Interviewer: What stands out on this target, BEN domain-containing protein 5, is an acidic residue: an aspartate on a helix that carries several other acids. The target's sequence is: MPTEETGSTPKGDSSEPILLQFHTGRRRQVHLGSGIWVDEEKWHQLQVTQGDSKYTKNLAVMIWGTDVLKNRSVTGVATKKKKDAIPKPPLSPHKLSIVRECLYDRIAQETVDETEIAQRLSKVNKYICEKIMDINKSCKNEERREAKYNLQ
The binder is a nanobody, numbered straight along its chain, and it starts as: QVQLVESGGGVVQAGGSLRLSCAASGSFSIINDAAWYRQAPGNVRRLVAAIAMLTGKTNYEDSVRGRFTISRDNAENTVSLQMNSLKPEDTAIYYCNVRLRRYLRGDEYDSWGQGTQVTVSS

Computed backbone of the complex, before any changes:
């Protein structure tokens, strides 16, 4: 028996976020802007995520994916420590702005303190950079495990 | 589109009270926050009070703290401003403002009421 998603469209209630549905009978998508579509179920799970850092990191993985993230830097600027290093390509400014707008929307529902909003929003690049570092650390650990196994 | 209907303005003696109300209607997404602003003649429009619609957290201009209370009713999409111990310097046009969740860019995501006059006589 095929399982189809019927009657799951949002009602015409203006209180809901904009949900753009592509097709009845299969996975629904949410359009975040700039042609970025994410799975509706994952989007819902993201909305119940607690904490700005975890929210931002999970959203970045949804938008770019781990393969893209591991090969990028947030700004594209080479650091002083790697004077001769070729800078990694930066993340798309358009996609970064989507991340900022999504996080802003959450924060603005919680507080009206403009200083708090600005402070929390200013950490977006830091969180994404931390996620990129975590991905790259995980990749190195897997390479070590594979090398150790092959020596045995 | 959101429509805001303001009410409750008028003329009152110093020491008196007024309650402003702002009801949001029409086709719109979730309201993130709401606020009241005021503008006296020859001055810029300034924030008086704001409320986060999810938590009910508030912020007030220093000159009204303790005298004015902003409140919300999420079921009715209504925001109110209870103004007590009114002073002649509170005389201004008061504007309701809401900011909507449908947020793609730093665009016009907010909506304003038409303004309502509050006049506090000596």
């Amino acid at each position: 028996m095929p399982t189809e998603e019927t009657g799951s469209t949002p009602k015409g209630d203006s209180s809901e976020p904009i949900l753009l549905q592509f097709h009845t009978g299969r996975r629904r998508q949410v359009h975040l802007g700039s042609g970025i579509w994410v799975d509706e179920e994952k989007w819902h799970q993201l909305q119940v995520t607690q904490g700005d850092s975890k929210y931002t990191k999970n959203l970045a993985v949804m938008i770019w994916g781990t393969d893209v993230l591991k090969n990028r830097s947030v700004t594209g600027v080479a650091t002083k420590k790697k004077k001769d290093a070729i800078p990694k390509p930066p993340l798309s400014p358009h996609k970064l702005s989507i991340v900022r707008e999504c996080l802003y929307d959450r924060i603005a529902q919680e507080t009206v303190d403009e200083t708090e909003i600005a402070q929390r929003l200013s950490k977006v690049n830091k969180y994404i950079c931390e996620k990129i570092m975590d991905i790259n650390k995980s990749c190195k650990n897997e390479e070590r495990r594979e090398a150790k196994y092959n020596l045995q | 589109q959101v429509q805001l209907v303001e009410s409750g303005g008028g003329v009152v003696q110093a020491g008196g009270s007024l309650r402003l109300s702002c009801a949001a209607s029409g086709s719109f997404s979730i309201i993130n926050d709401a606020a009241w602003y005021r503008q006296a003649p020859g001055n810029v429009r300034r924030l008086v009070a704001a409320i986060a619609m999810l938590t009910g957290k508030t912020n007030y201009e220093d000159s009204v703290r303790g005298r004015f209370t902003i409140s919300r009713d999420n079921a009715e999409n209504t925001v109110s401003l209870q103004m007590n111990s009114l002073k002649p310097e509170d005389t201004a046009i008061y504007y309701c403002n809401v900011r909507l969740r449908r947020y793609l860019r730093g665009d016009e995501y907010d909506s304003w009421g038409q303004g309502t006059q509050v006049t506090v006589s000596s």
How does it meet that aspartate?

Designer: That is the target's Asp105, and two binder residues reach it. Asn32, in the first binding loop (CDR1), hydrogen-bonds to it, and Arg101, in the third (CDR3), packs against it. Nearby, the binder's Arg99 pairs with the target's Glu114, while the second loop (CDR2) lies along the target's Gln109, Glu110 and Thr111. All of this is modelled: a structure predictor's confidence in the interface decides each comparison, and nothing is measured at the bench.

Interviewer: The first round is L104G, in CDR3. What does Leu104 do beforehand?

Designer: It has no lasting contact with the target. The mutation is predicted to impair binding, so the best design so far keeps Leu104. The model finds no placement it trusts for the variant, and the contacts don't explain why.

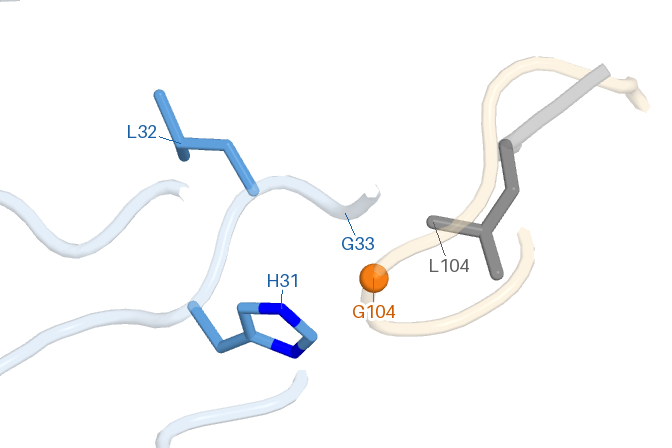
L104G in close-up, with the target's His31, Leu32 and Gly33. Here and below, any dashes link polar atoms that lie close in one sampled model; the text counts only contacts that most of the models share.

Interviewer: Next is L54I, in CDR2. What is at stake there?

Designer: Leu54 packs against the target's Gln109 and shares a backbone-to-backbone hydrogen bond with it. The isoleucine variant comes out behind in the prediction, and Leu54 stays. No reliable pose emerges. The two side chains are equally greasy, so perhaps the difference in shape matters.

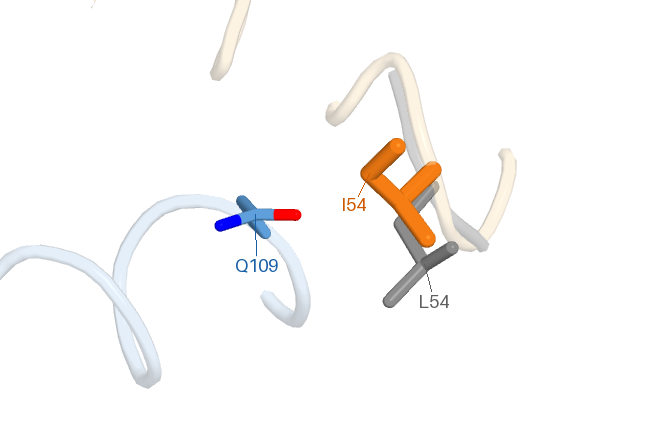
L54I beside the target's Gln109.

Interviewer: And T55N, one position along?

Designer: Thr55 hydrogen-bonds through its side chain to the backbone of the target's Glu110 and packs on that residue. Asparagine is predicted to be damaging here, so threonine remains. Both side chains are polar, and without a dependable pose the contacts leave the result unexplained.

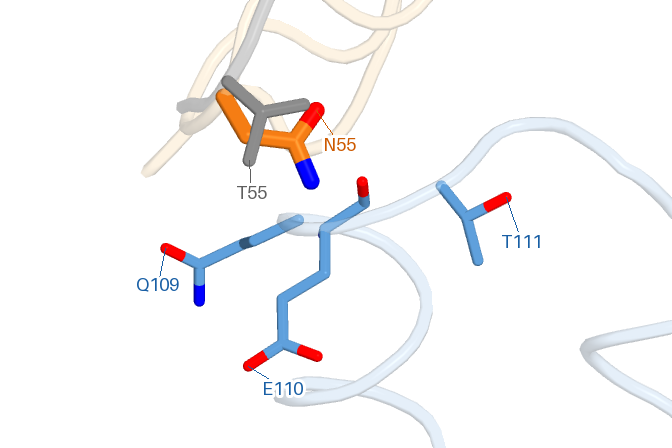
T55N, with the target's Gln109, Glu110 and Thr111.

Interviewer: A52L puts a bigger side chain in the same loop. What does Ala52 touch?

Designer: It rests against the target's Glu110 and Thr111. Leucine is predicted to impair binding, and the best design so far is unchanged. The variant's pose can't be trusted, but a likely reason is bulk, since alanine already sits directly against the target.

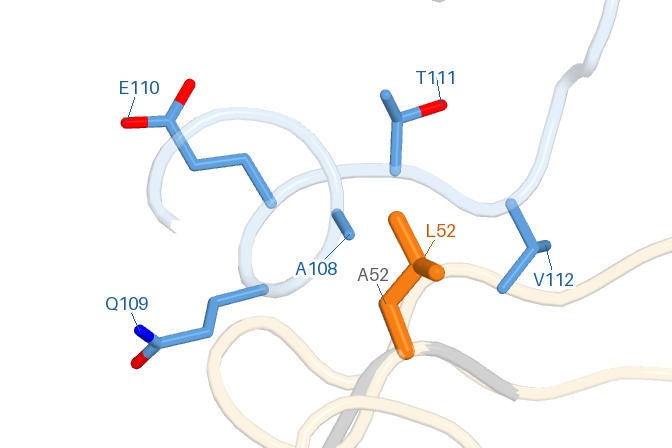
A52L and the target residues around it, from Ala108 to Val112.

Interviewer: What about K57Q, towards the end of CDR2?

Designer: Lys57 only grazes the target's Glu110 and Val112. Even so, the glutamine version comes out behind in the prediction, and lysine stays. No firm pose is available; losing a positive charge close to an acidic residue may be part of it.

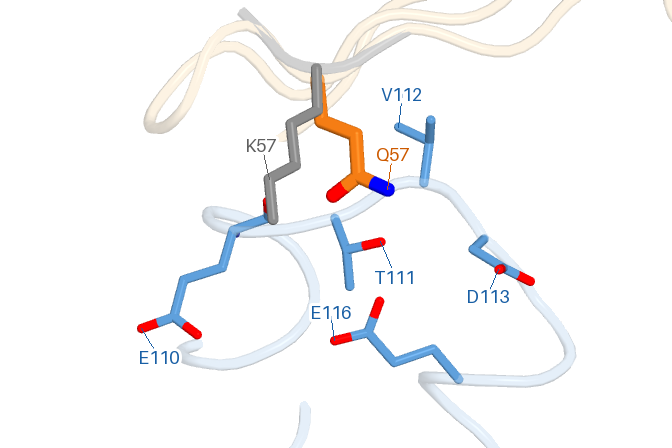
K57Q, with the target's Glu110 to Asp113 and Glu116.

Interviewer: R101Y brings us back to Asp105. Does an aromatic ring do the arginine's job?

Designer: Arg101 lies against the target's Asp105, and tyrosine in its place is predicted to be damaging. Arginine is kept. The model is unsure where the variant sits, though tyrosine can't offer the positive charge that suits an aspartate.

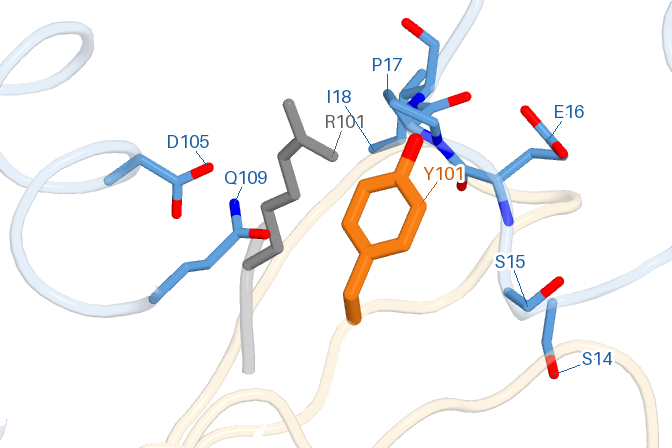
R101Y near the target's Asp105 and Gln109 and the stretch from Ser14 to Ile18.

Interviewer: The other residue at Asp105 is Asn32, and this round makes it N32L.

Designer: Asn32 hydrogen-bonds to the target's Asp105 and packs on Ala108 and Gln109. Leucine is predicted to impair binding, so the asparagine stays. There is again no confident placement, but leucine's side chain can't form hydrogen bonds, which probably counts against it beside an acid.

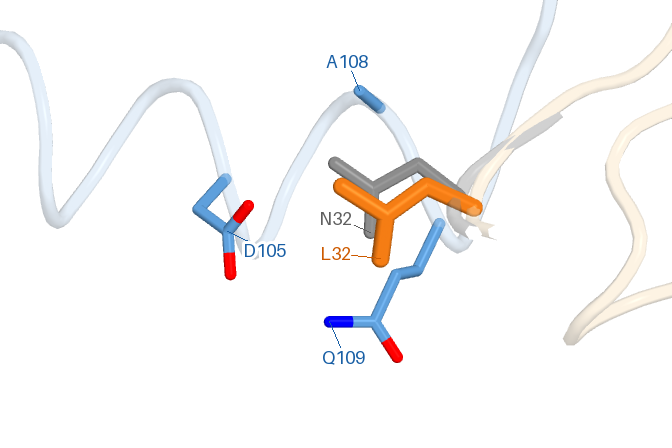
N32L, with the target's Asp105, Ala108 and Gln109.

Interviewer: Then N59D, at the edge of CDR2?

Designer: Asn59 makes only slight contact with the target's Val112. Aspartate comes out behind in the prediction and is not carried forward. The pose is unreliable; a plausible cause is the added negative charge, facing a target surface rich in acids.

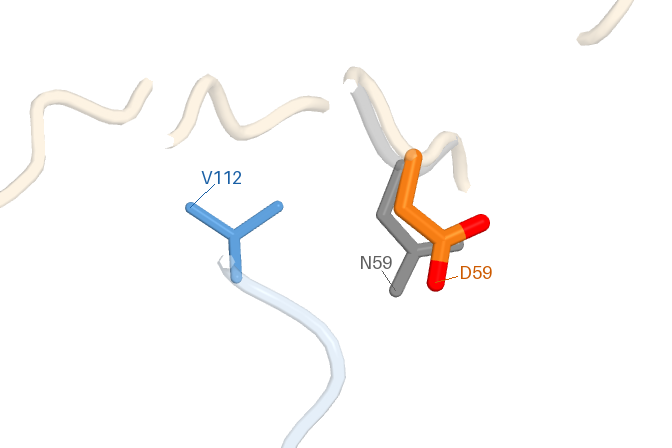
N59D beside the target's Val112.

Interviewer: D33N goes the other way, removing a negative charge in CDR1. What does Asp33 touch?

Designer: It packs on the target's Val112. The mutation is predicted to improve binding by a large margin, and Asn33 joins the best design so far. Its side chain now hydrogen-bonds to the backbone of the target's Ala108 and still packs on Val112, although Arg99 loses its hydrogen bond to the target's Tyr104. An uncharged polar side chain seems to suit this spot.

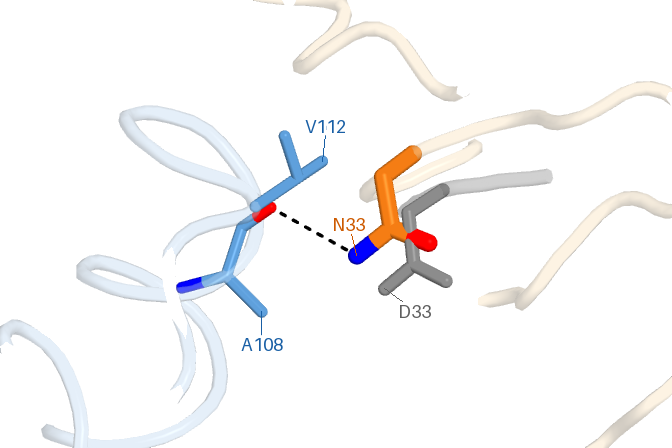
D33N, with the target's Ala108 and Val112.

Interviewer: With Asn33 in place, L54I is tried again. Is the residue's role the same?

Designer: Yes, Leu54 still packs on the target's Gln109 and bonds to it backbone to backbone. Isoleucine is predicted to be strongly damaging, and leucine stays. Once more no trustworthy pose appears, so the cause remains open.

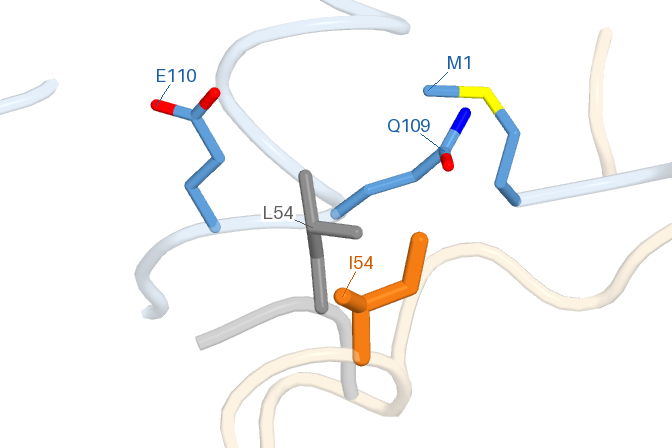
L54I on the Asn33 background, with the target's Met1, Gln109 and Glu110.

Interviewer: Now L54K, which swaps the same leucine for a long, charged side chain.

Designer: Starting from those same contacts with Gln109, lysine is predicted to be advantageous and becomes part of the best design so far. It keeps both the packing and the backbone bond, and adds a salt bridge with the target's Glu110. That pairing of opposite charges is the likely gain.

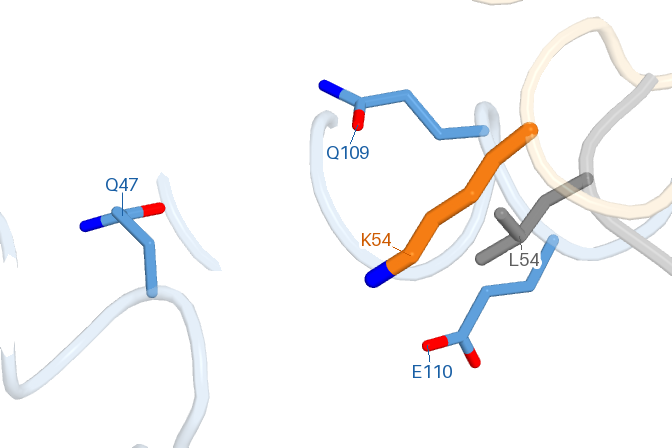
L54K, with the target's Gln47, Gln109 and Glu110.

Interviewer: L104G also returns, now on a background with Asn33 and Lys54. What is Leu104 doing this time?

Designer: It packs on the target's Pro17. The glycine version comes out ahead in the prediction, reversing the earlier result, and is carried forward. Gly104 forms a backbone-to-backbone hydrogen bond with the target's Leu32, and the binder's Arg102 now packs on the target's Glu101. Having no side chain may let the backbone come close. Which of the two earlier mutations makes the difference, if either does alone, isn't tested.

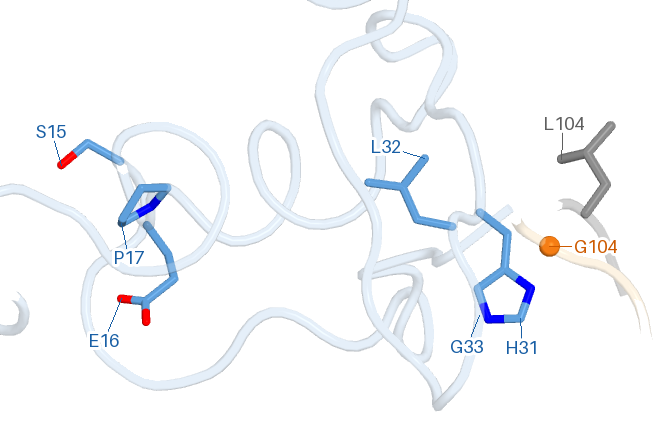
L104G on the newer background, with the target's Ser15 to Pro17 and His31 to Gly33.

Interviewer: A52L gets a second try as well. Does Ala52 still sit where it did?

Designer: It does, against the target's Glu110 and Thr111. Leucine is predicted to impair binding severely, and alanine is retained. The model can't place the variant with confidence, but lack of room fits both attempts.

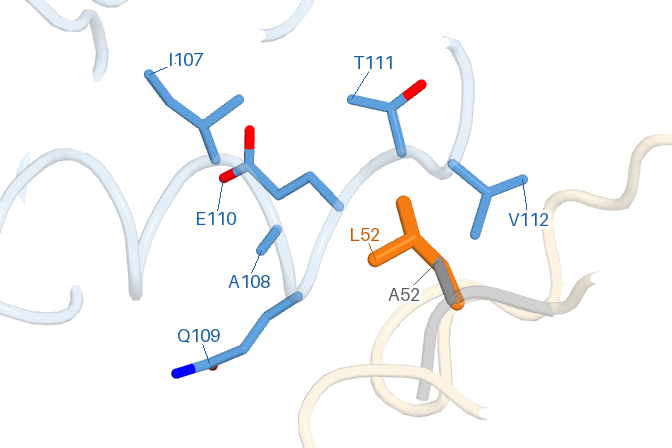
A52L on the newer background, with the target's Ile107 to Val112.

Interviewer: N32E keeps a polar side chain but makes it acidic. What would it replace?

Designer: By now Asn32 hydrogen-bonds to both Asp105 and Gln109 of the target, and packs on Ala108 and Gln109. Glutamate is predicted to be highly damaging, so asparagine stays. The binder shifts: its Arg105 gains a salt bridge with the target's Glu101, but Arg99 loses the one with Glu114, and Arg102 lets go of Glu101 and Tyr104. Glu32 ends up near Asp105, and repulsion between like charges is the probable trigger.

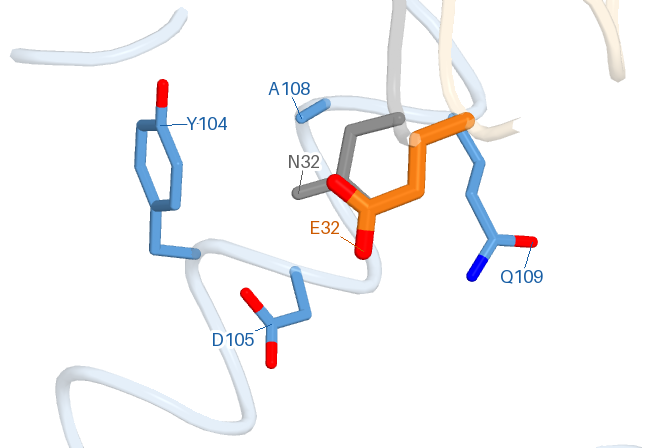
N32E, with the target's Tyr104, Asp105, Ala108 and Gln109.

Interviewer: N33V tests the newer asparagine with a greasy side chain. What does it put at risk?

Designer: The hydrogen bond from Asn33 to the backbone of the target's Ala108, along with packing on Val112. Valine comes out far behind in the prediction and is dropped. It packs on both residues, and Thr55 even gains a backbone bond with Gln109, but Arg101 no longer packs on Asp105. The missing side-chain hydrogen bond is the simplest explanation.

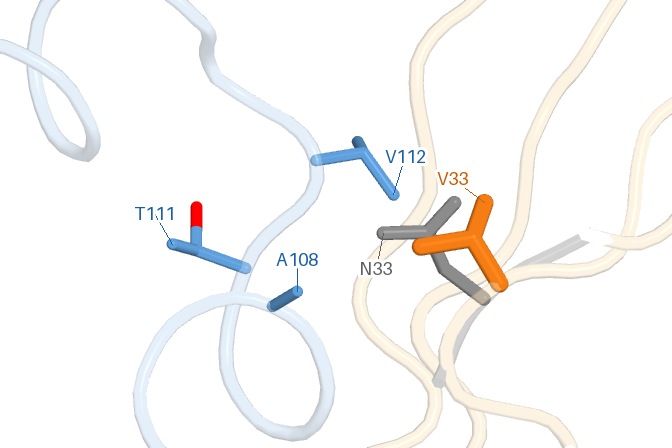
N33V, with the target's Ala108, Thr111 and Val112.

Interviewer: G104M puts a side chain back at the glycine. Does the site accept one?

Designer: Gly104 holds that backbone bond to the target's Leu32. Methionine is predicted to impair binding, and glycine remains. The bond disappears, leaving only faint contact with the target's Pro17 and His31, so a side chain here probably costs more than it brings.

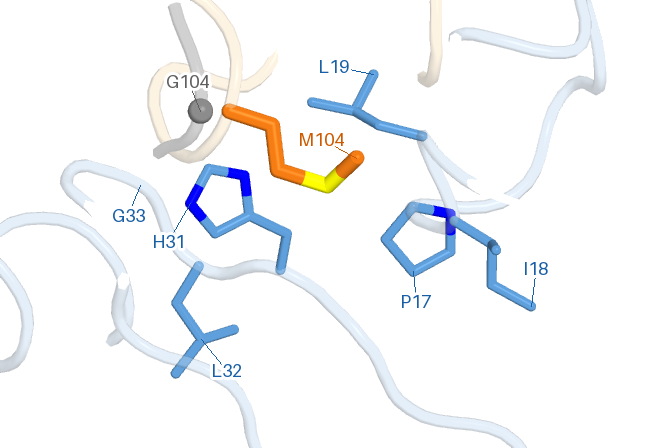
G104M, with the target's Pro17 to Leu19 and His31 to Gly33.

Interviewer: And R99F, which trades a charge for a ring?

Designer: Arg99 forms the salt bridge with the target's Glu114. Phenylalanine is predicted to be damaging, and arginine is kept. The ring packs on the target's Tyr104, but the salt bridge is gone and the binder's Tyr103 no longer packs on Asp105. Stacking seems a poor exchange for the lost charge pairing.

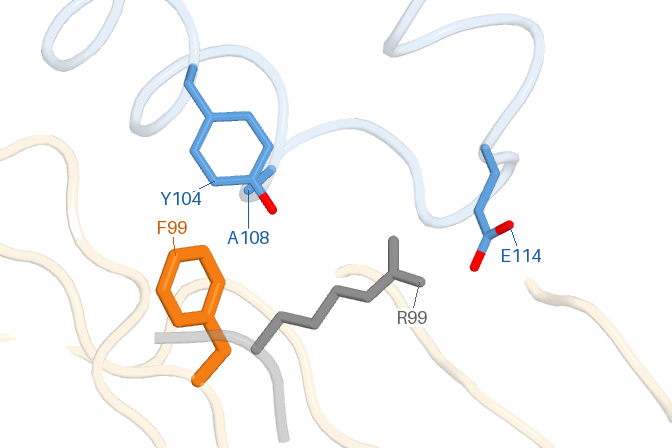
R99F, with the target's Tyr104, Ala108 and Glu114.

Interviewer: Where does that leave the design?

Designer: The overall best carries D33N, L54K and L104G, and is predicted to bind far better than the start. Its sequence is: QVQLVESGGGVVQAGGSLRLSCAASGSFSIINNAAWYRQAPGNVRRLVAAIAMKTGKTNYEDSVRGRFTISRDNAENTVSLQMNSLKPEDTAIYYCNVRLRRYGRGDEYDSWGQGTQVTVSS

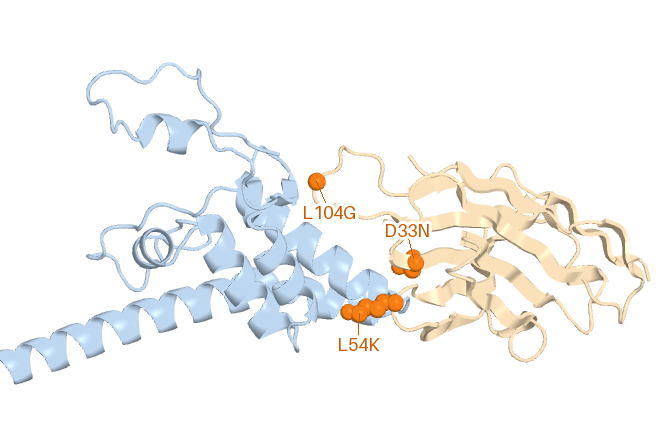
The whole modelled complex, target pale blue and binder pale orange, with the side chains that differ from the start as orange spheres.

Interviewer: So what does this target want from a binder?

Designer: The predictions favor positive charge facing its acids: Arg99 towards Glu114, Arg101 against Asp105, and probably Lys57 near Glu110. Lys54 is favored too, though its salt bridge with Glu110 isn't among the final model's contacts, so that explanation is tentative. In CDR1, they favor asparagine at both 32 and 33, polar but uncharged; acidic and greasy side chains fall behind at each. Position 52 should stay small, and Thr55 is best left alone.

At 104, glycine is favored only once Asn33 and Lys54 are present. Beside it, Tyr103 packs on the target's Leu32, Trp43, Cys102 and Asp105, so it looks worth keeping, though no round changes it. What to avoid is new negative charge, as at 32 and 59, and bulk where the backbone or a small residue already sits close.